# Fitting a minibinder to a mannitol-specific enzyme IIA

How can a small helical protein cover a patch that is both oily and polar? Burying nonpolar side chains is usually favorable, but polar groups that lose their water need new partners. The target, the mannitol-specific phosphotransferase enzyme IIA component from Micrococcales, poses this problem. All structures and outcomes here are computed predictions, with none measured experimentally.

Target sequence (possibly a single domain): MSAENTAADSTAADTSSEILQPTNVIARGTATSRDEAIREAGQLLVASGAVRADYIDSMFEREASVSTYMGNYLAIPHGTNKAKESILRSSLSIVRYPEPIDWNGKPVRFAVGIAGLNNEHLQILSKIAVVFSDEDEVQRLLDAGSSEEMFTLLEEVNEP

Starting binder, 74 residues: QNEKEELIEKFKEFIERAESGDIPDIEEVKGPVRELKEAIEDVEGDDEELKRYRFYFRLLLHFLEDLEEEKEEQ

Computed backbone of the complex, before any changes:
């Protein structure tokens, strides 16, 4: 009895422990504005169970304070530090847009929603920076034909 | 050239610490990160490796400012 259940549990645990879930990688986001993109990235974090819904309000508050546009078509919408109680686990969402989003006059093609539990923000951010600081990798992400292809290009984010 | 190599090594060391979760205090990291950013921006050259490190530091400094804001509110 327990042997069959152990195998199934092992597989599920590996998938659920990753900071980037395949379902949180969207190759064709639907937002057409900055605020819609922030909400779209945040709603993936809510739907995957990583944050409570009020985390999205803090993501808007954070963007209004200092924009999260980073260059290389990247924005990193994330909540204020006050919202840490709304984070249930560390997680990312990554949404690519077919047309650039006007982000305070800057072009965004990737909205990366970030939730970091405890002090994990730096660890998570460094993994994102390795990918998005490499212009060839950004071009591969822009050229990817599907969410599955994007996830494959981003697998190193889940490495320890 | 030697200066560039030393900066790259310090950067790799910082990344390894950050990825392992071994940076618990903003006072420990913000000084070294600002120092490395200023140093790498002063290095001659604009090749792809330098562009990558400059982007990385800007992104990390953005996050460190969030941590600084939290301490001020306490």

The target offers nonpolar M70, L122, L125 and A129 alongside polar R62, H78, N81 and K84. The binder meets them mainly with helix 3, assisted by helix 1. Every edit is made to the binder, and each trial is compared with the parent, the best design so far.

## Trial 1

What happens with Y to K at position 56, R to Y at 58, L to F at 60 and H to F at 62, all in helix 3?

Result: The variant underperforms in silico and cannot be placed reliably. In the parent, binder R58 hydrogen-bonds to the target's M70 backbone, and H62 to target R62 and the S67 backbone. Phenylalanine cannot make such bonds, one possible cost among several.

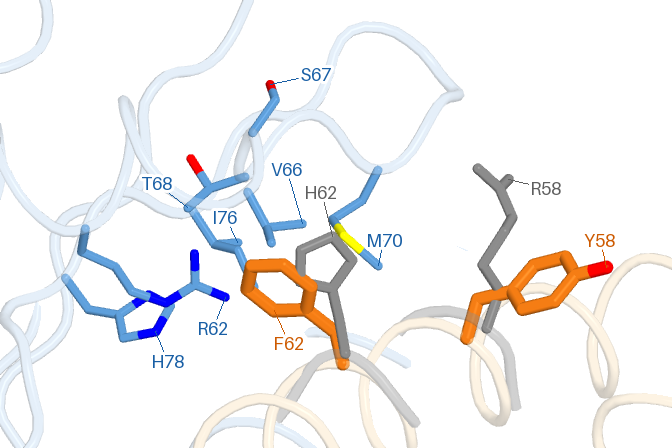
Binder H to F at 62 and R to Y at 58 near target R62, S67 and M70, with old side chains gray, new ones orange and target residues blue. Only one of the repeated predictions is pictured each time, with dashes for its possible hydrogen bonds; the text goes by what most predictions agree on, which may be fewer bonds.

## Trial 2

How does the binder fare with A to H at position 18, E to A at 19, L to I at 59 and D to M at 66?

Result: The modelled interface improves, and this becomes the parent. Binder M66 gives up aspartate's salt bridge to target R62 but lies against target H78, H121 and L122. Binder H18 settles on target L122, A19 meets S126 and K127, and I59 keeps leucine's partners. Added nonpolar burial may outweigh the lost charge pair, though no edit is isolated.

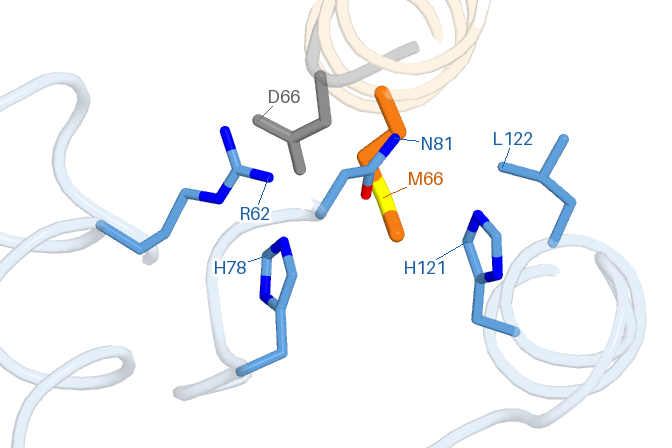
Binder D to M at 66, with target R62, H78, H121 and L122.

## Trial 3

What follows from R to L at position 58, H to Y at 62, L to Q at 67 and E to Y at 70?

Result: The design underperforms in silico, with an uncertain placement. Binder L67 rests on target L122 in the parent, a pairing that polar glutamine may suit less. Tyrosine might also crowd position 62, beside target M70 and H78.

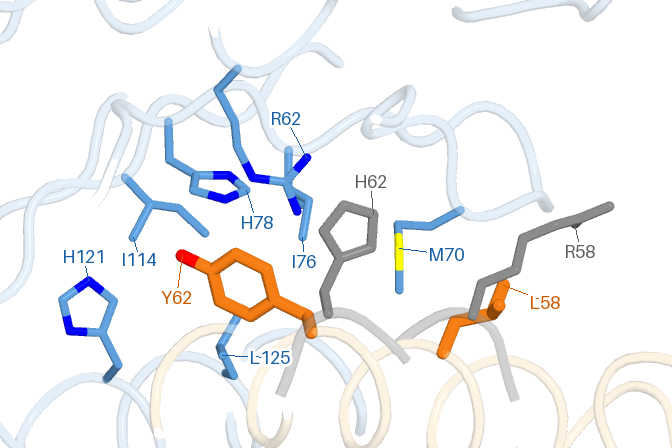
Binder H to Y at 62 and R to L at 58, with target M70, I76 and H78.

## Trial 4

Is there room for R to Y at position 58, I to F at 59 and E to Y at 69?

Result: The modelled interface deteriorates, leaving no dependable arrangement. The parent's I59 sits among target M70, L125 and A129, where a ring may be too bulky. Binder E69's salt bridge to target R62 is also removed.

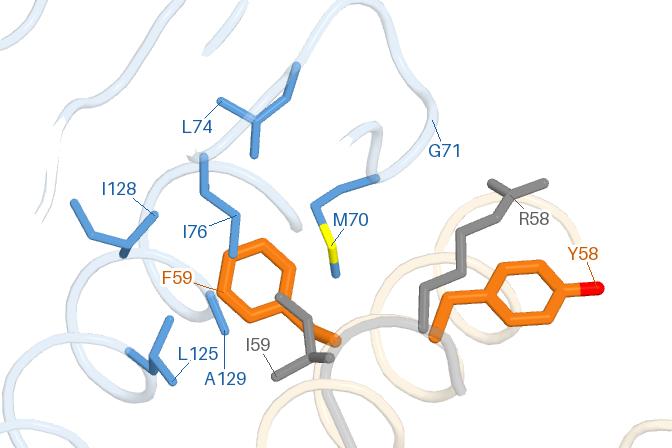
Binder I to F at 59 and R to Y at 58, with target M70, L125 and A129.

## Trial 5

What about E to D at position 16, R to K at 58, I to V at 59 and E to L at 69?

Result: The variant holds level in silico, so the parent stays. The binder shifts, but V59 keeps isoleucine's partners and K58 hydrogen-bonds to the target's M70 backbone. Binder L69 loses the salt bridge to target R62, which suggests that bridge is dispensable.

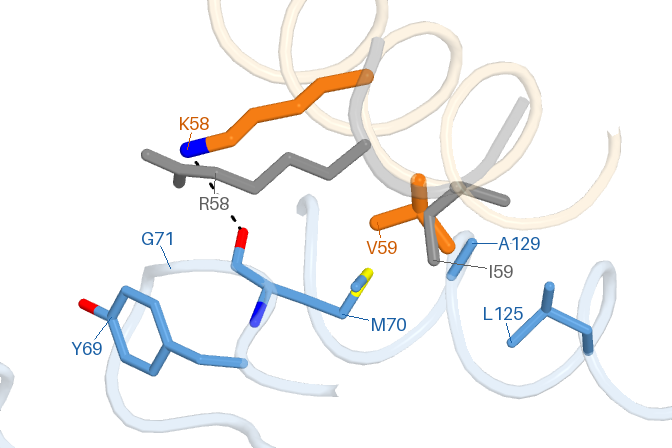
Binder I to V at 59 and R to K at 58, with target M70, L125 and A129.

## Trial 6

How does the target receive E to V at position 16, A to D at 19 and H to W at 62?

Result: This combination underperforms in silico, and its docking is unresolved. The parent's small A19 lies against target S126 and K127, and its H62 against V66, M70 and H78. Either spot may be too tight for its replacement.

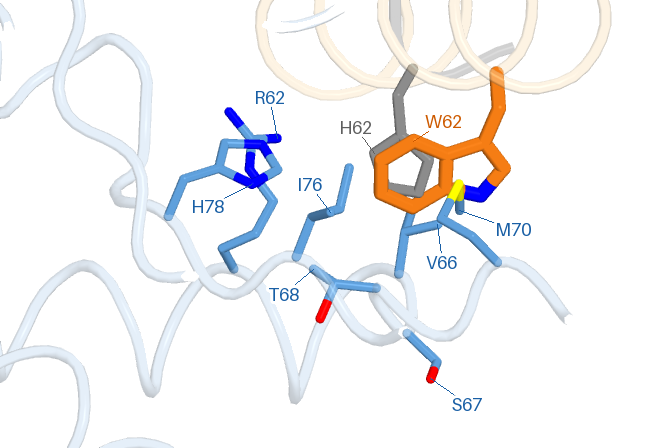
Binder H to W at 62, with target V66, M70 and H78.

## Trial 7

What comes of E to R at position 16, F to P at 55, E to Y at 65 and M to K at 66?

Result: The modelled interface deteriorates sharply, with no trustworthy placement. The parent's F55 spans target M70, G71, N72 and F132. Proline removes that ring and tends to disrupt helices, while lysine brings charge to position 66, beside target L122.

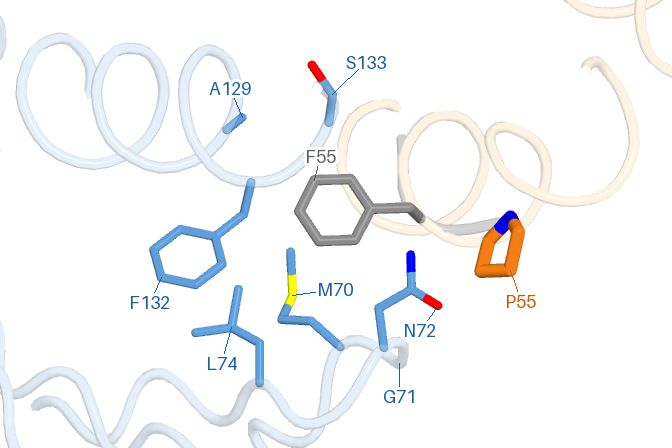
Binder F to P at 55, with target M70, G71, N72 and F132.

## Trial 8

What is the effect of F to L at position 55, F to Y at 63, M to F at 66 and E to K at 73?

Result: The variant underperforms in silico and docks ambiguously. Leucine probably covers less of the target than binder F55 does, and Y63 adds a hydroxyl near target L122 and L125. Binder K73 may repel target K84, glutamate's former partner.

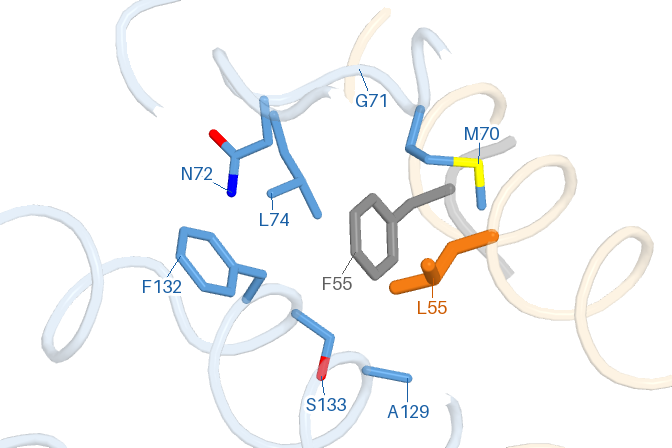
Binder F to L at 55, with target M70, A129 and F132.

## Trial 9

What changes with F to Y at position 11, I to V at 23 and E to L at 49?

Result: The design outperforms its parent in silico by a wide margin and replaces it. None of these positions previously holds a steady target contact. Now the binder's loop residue V23 grazes target L122, and its A19 gains a backbone hydrogen bond with target Q123. The contacts do not explain so large a gain.

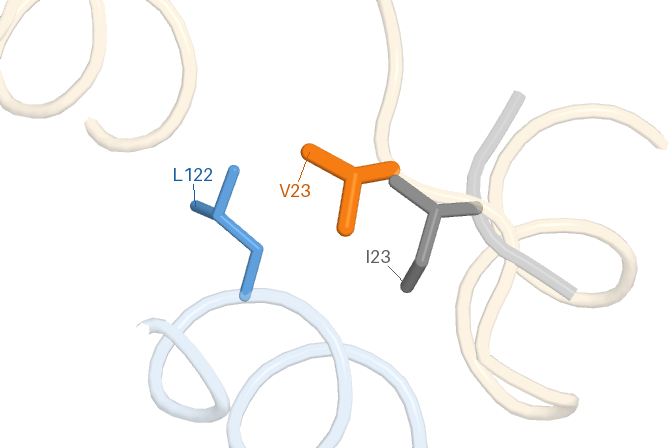
Binder I to V at 23 near target L122, with the old binder superposed on the new pose.

## Trial 10

Where do K to Y at position 12, S to G at 20, H to L at 62 and E to D at 73 lead?

Result: The modelled interface improves, and all four edits carry forward. Binder L62 trades histidine's hydrogen bond to the target's S67 backbone for contact with I76, H78 and L125, plausibly a better match for this largely nonpolar spot. Binder Y12 reaches target V130, while D73 keeps the K84 salt bridge and hydrogen-bonds to N81. Any of these could contribute.

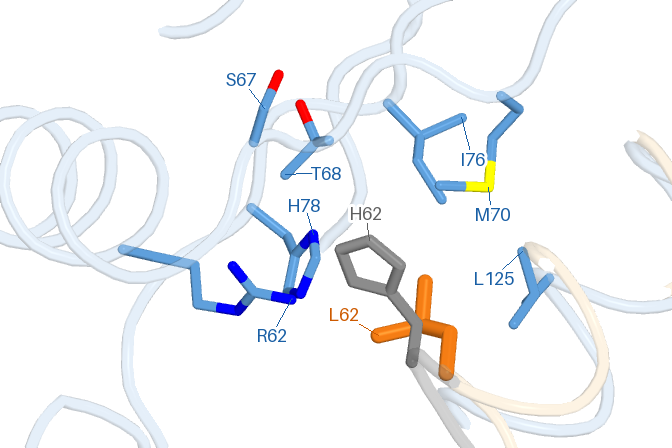
Binder H to L at 62, with target S67, I76, H78 and L125.

## Trial 11

What do P to G at position 24, F to S at 63 and K to L at 71 bring?

Result: The variant underperforms heavily in silico. Binder S63 still touches target L122 and L125, but offers far less nonpolar surface than phenylalanine. Binder G24 loses proline's contact with target L122 and may loosen the loop.

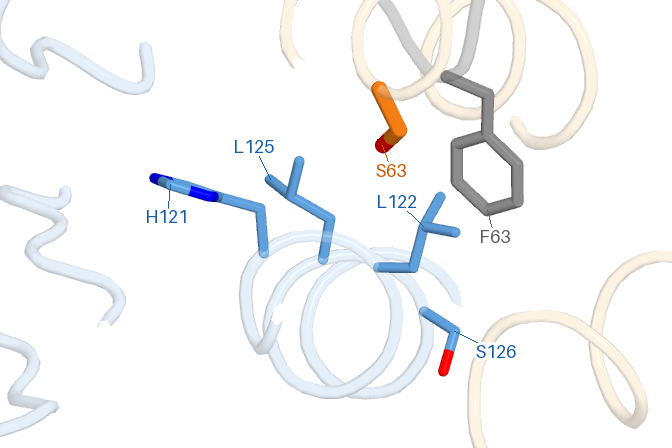
Binder F to S at 63, with target L122 and L125.

## Trial 12

How about Y to L at position 12, H to T at 18, V to I at 23 and D to E at 42?

Result: This design outperforms the parent in silico and succeeds it. Binder T18 nestles against target L122 and S126, which histidine only brushes in the parent, and the restored I23 meets target Q123. Binder L12 gives up tyrosine's contact with target V130, and E42 stays off the interface. A closer fit of helix 1 and its loop may account for the gain.

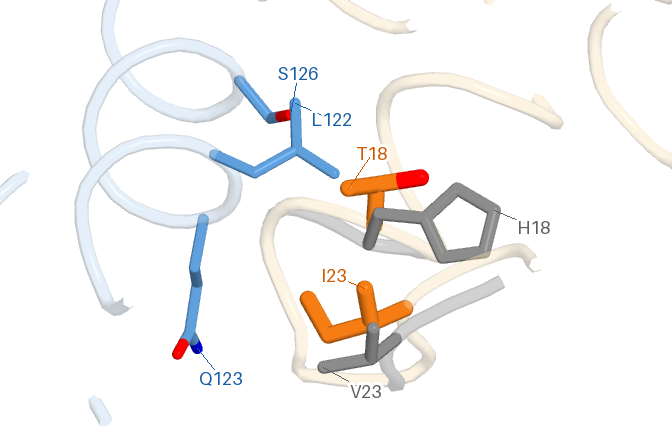
Binder H to T at 18 and V to I at 23, with target L122, Q123 and S126.

## Trial 13

What results from Y to F at position 56, L to W at 62, E to D at 69 and E to Y at 70?

Result: The modelled interface deteriorates. Binder W62 retains target I76 and H78 but loses M70 and L125, while the other edited positions keep their partners. The broad ring probably fits less well than leucine, consistent with the earlier aromatic edits here.

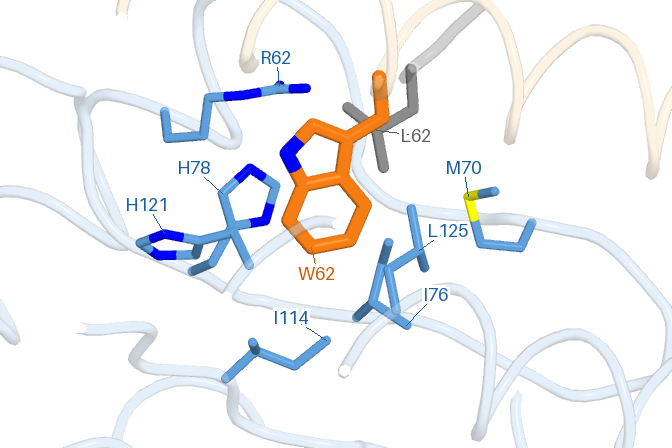
Binder L to W at 62, with target M70, I76, H78 and L125.

## Trial 14

How do A to L at position 19, Y to G at 56, R to Y at 58 and I to L at 59 play out?

Result: The variant underperforms markedly in silico, its position on the target uncertain. Glycine removes binder Y56's contact with target S133 and may destabilize helix 3. Leucine at 19 could crowd target S126 and K127.

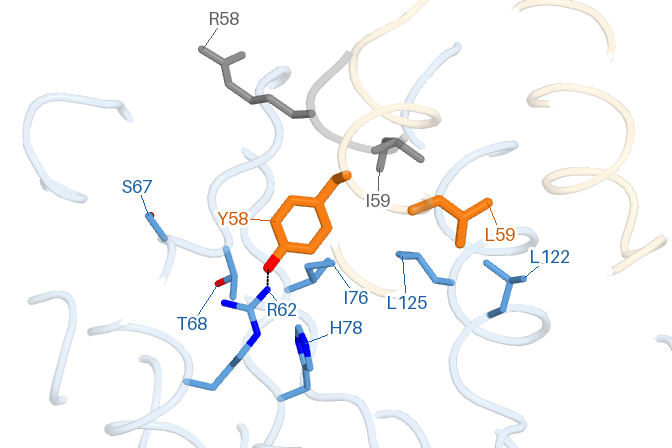
Binder R to Y at 58 and I to L at 59, with target R62, I76, H78 and L125.

## Trial 15

What happens with R to K at position 54, R to N at 58 and F to S at 63?

Result: The modelled interface deteriorates greatly. Binder N58 loses arginine's contacts with target Y69 and M70, and S63 again offers little cover for target L122 and L125. Two large losses sharing this serine suggest that the ring matters, although neither isolates it.

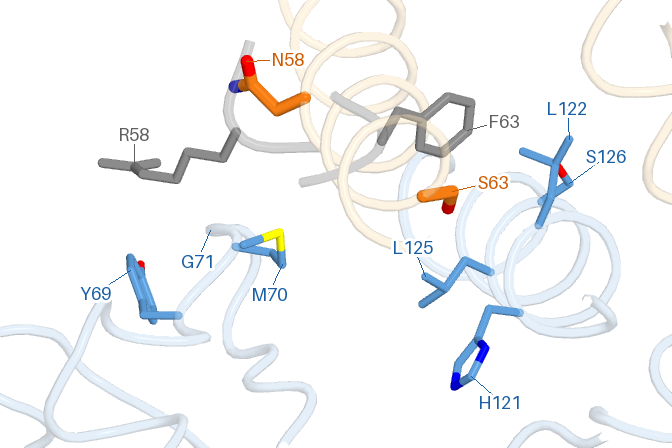
Binder F to S at 63 and R to N at 58, with target Y69, M70, L122 and L125.

## Trial 16

What follows from E to Y at position 48, Y to A at 56, R to T at 58 and L to K at 67?

Result: In silico, the design underperforms by a large margin. The edits remove like-charge pairings of binder E48 with target E135 and binder R58 with target K106. However, binder A56 loses target S133, T58 loses Y69, and K67 places a charge by L122. These costs apparently outweigh any relief.

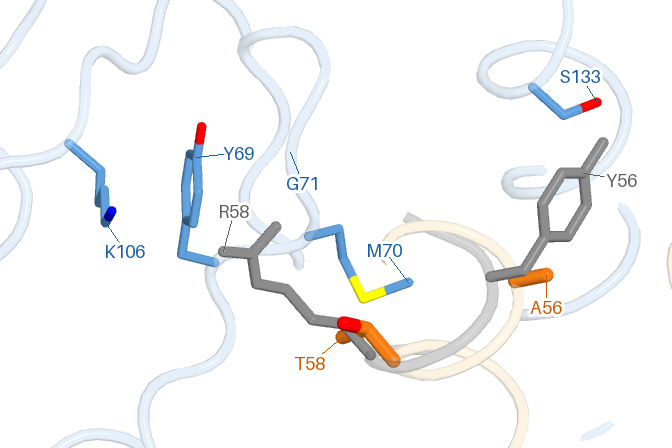
Binder R to T at 58 and Y to A at 56, with target Y69, M70, K106 and S133.

## Trial 17

What comes of A to L at position 19, F to H at 55, M to H at 66 and E to H at 70?

Result: The modelled interface deteriorates severely, and no reliable complex emerges. Histidine is more polar than the parent's F55 and M66, so it may suit their contacts with target F132 and L122, respectively, less well.

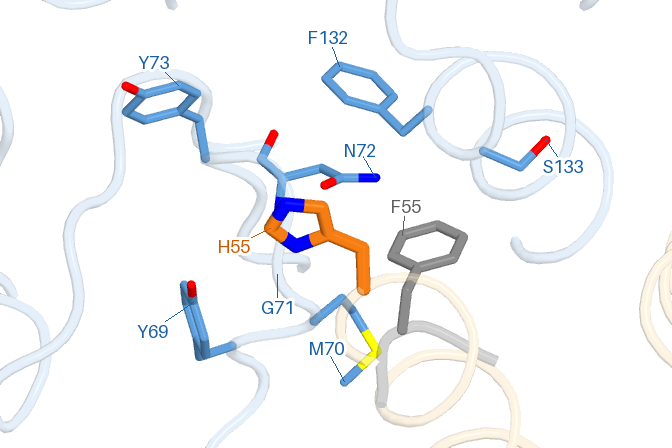
Binder F to H at 55, superposed on the parent's pose, with target M70, N72 and F132.

## Trial 18

What is the effect of Q to M at position 1, K to R at 30 and E to Q at 69?

Result: The modelled interface fares about the same, and the parent stays. Binder positions 1 and 30 make no lasting target contact. Binder Q69 touches target N81 as glutamate does, again suggesting that charge is optional here.

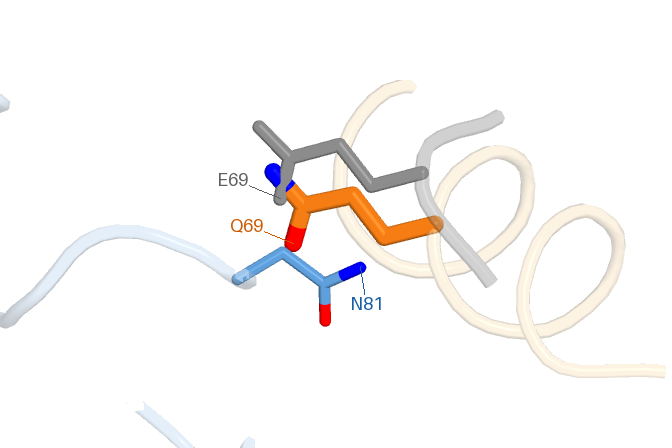
Binder E to Q at 69, with target N81.

## Trial 19

How does the binder respond to I to V at position 15, T to L at 18, A to K at 19 and L to K at 61?

Result: The variant underperforms in silico. Binder L18 loses threonine's contact with target L122. Binder K19 gains a backbone hydrogen bond with target S126 but brings positive charge beside K127. Larger side chains may unsettle helix 1, while K61, away from the target, could affect the fold.

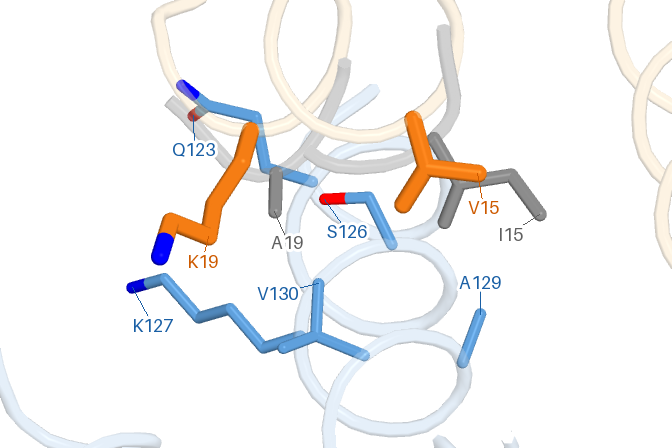
Binder A to K at 19 and I to V at 15, with target Q123, S126 and K127.

## What the predictions favor

The best design comes from trial 12 and also builds on trials 2, 9 and 10. It far outperforms the start in silico, with a confidently predicted interface.

Final sequence: QNEKEELIEKYLEFIERTAGGDIPDIEEVKGPVRELKEAIEEVEGDDELLKRYRFYFRILLLFLEMLEEEKEDQ

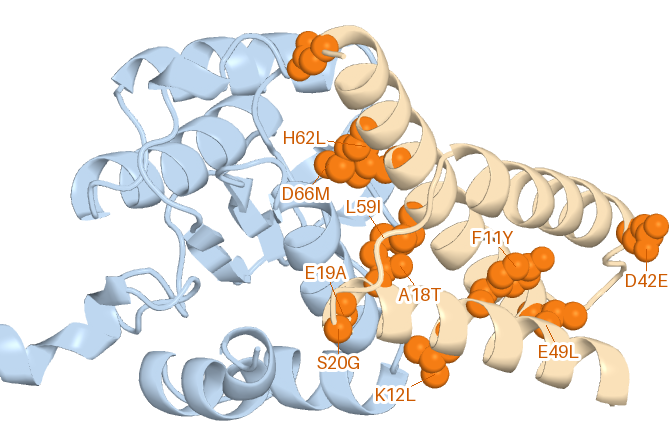
The final complex, with the target pale blue, the binder pale orange and side chains that differ from the start as orange spheres.

Because edits come in groups, each preference is an inference. The predictions favor a nonpolar face on binder helix 3. Phenylalanine suits position 55, against target M70 and F132, and position 63, against target L122 and L125. Aliphatic side chains suit the other central positions: isoleucine or valine at 59, leucine at 62 and 67, and flexible methionine at 66, beside target H78 and H121.

Around that center, the predictions favor tyrosine at binder position 56, a long arginine or lysine at 58 beside target M70, and an acid at 73 facing target K84. On helix 1, compact T18 and A19 fit against target S126. Binder position 69 tolerates losing its charge.

The predictions argue against aromatic rings at binder positions 58, 59 and 62, replacing the phenylalanines at 55 and 63, charge at 66 or 67, and larger residues at 19.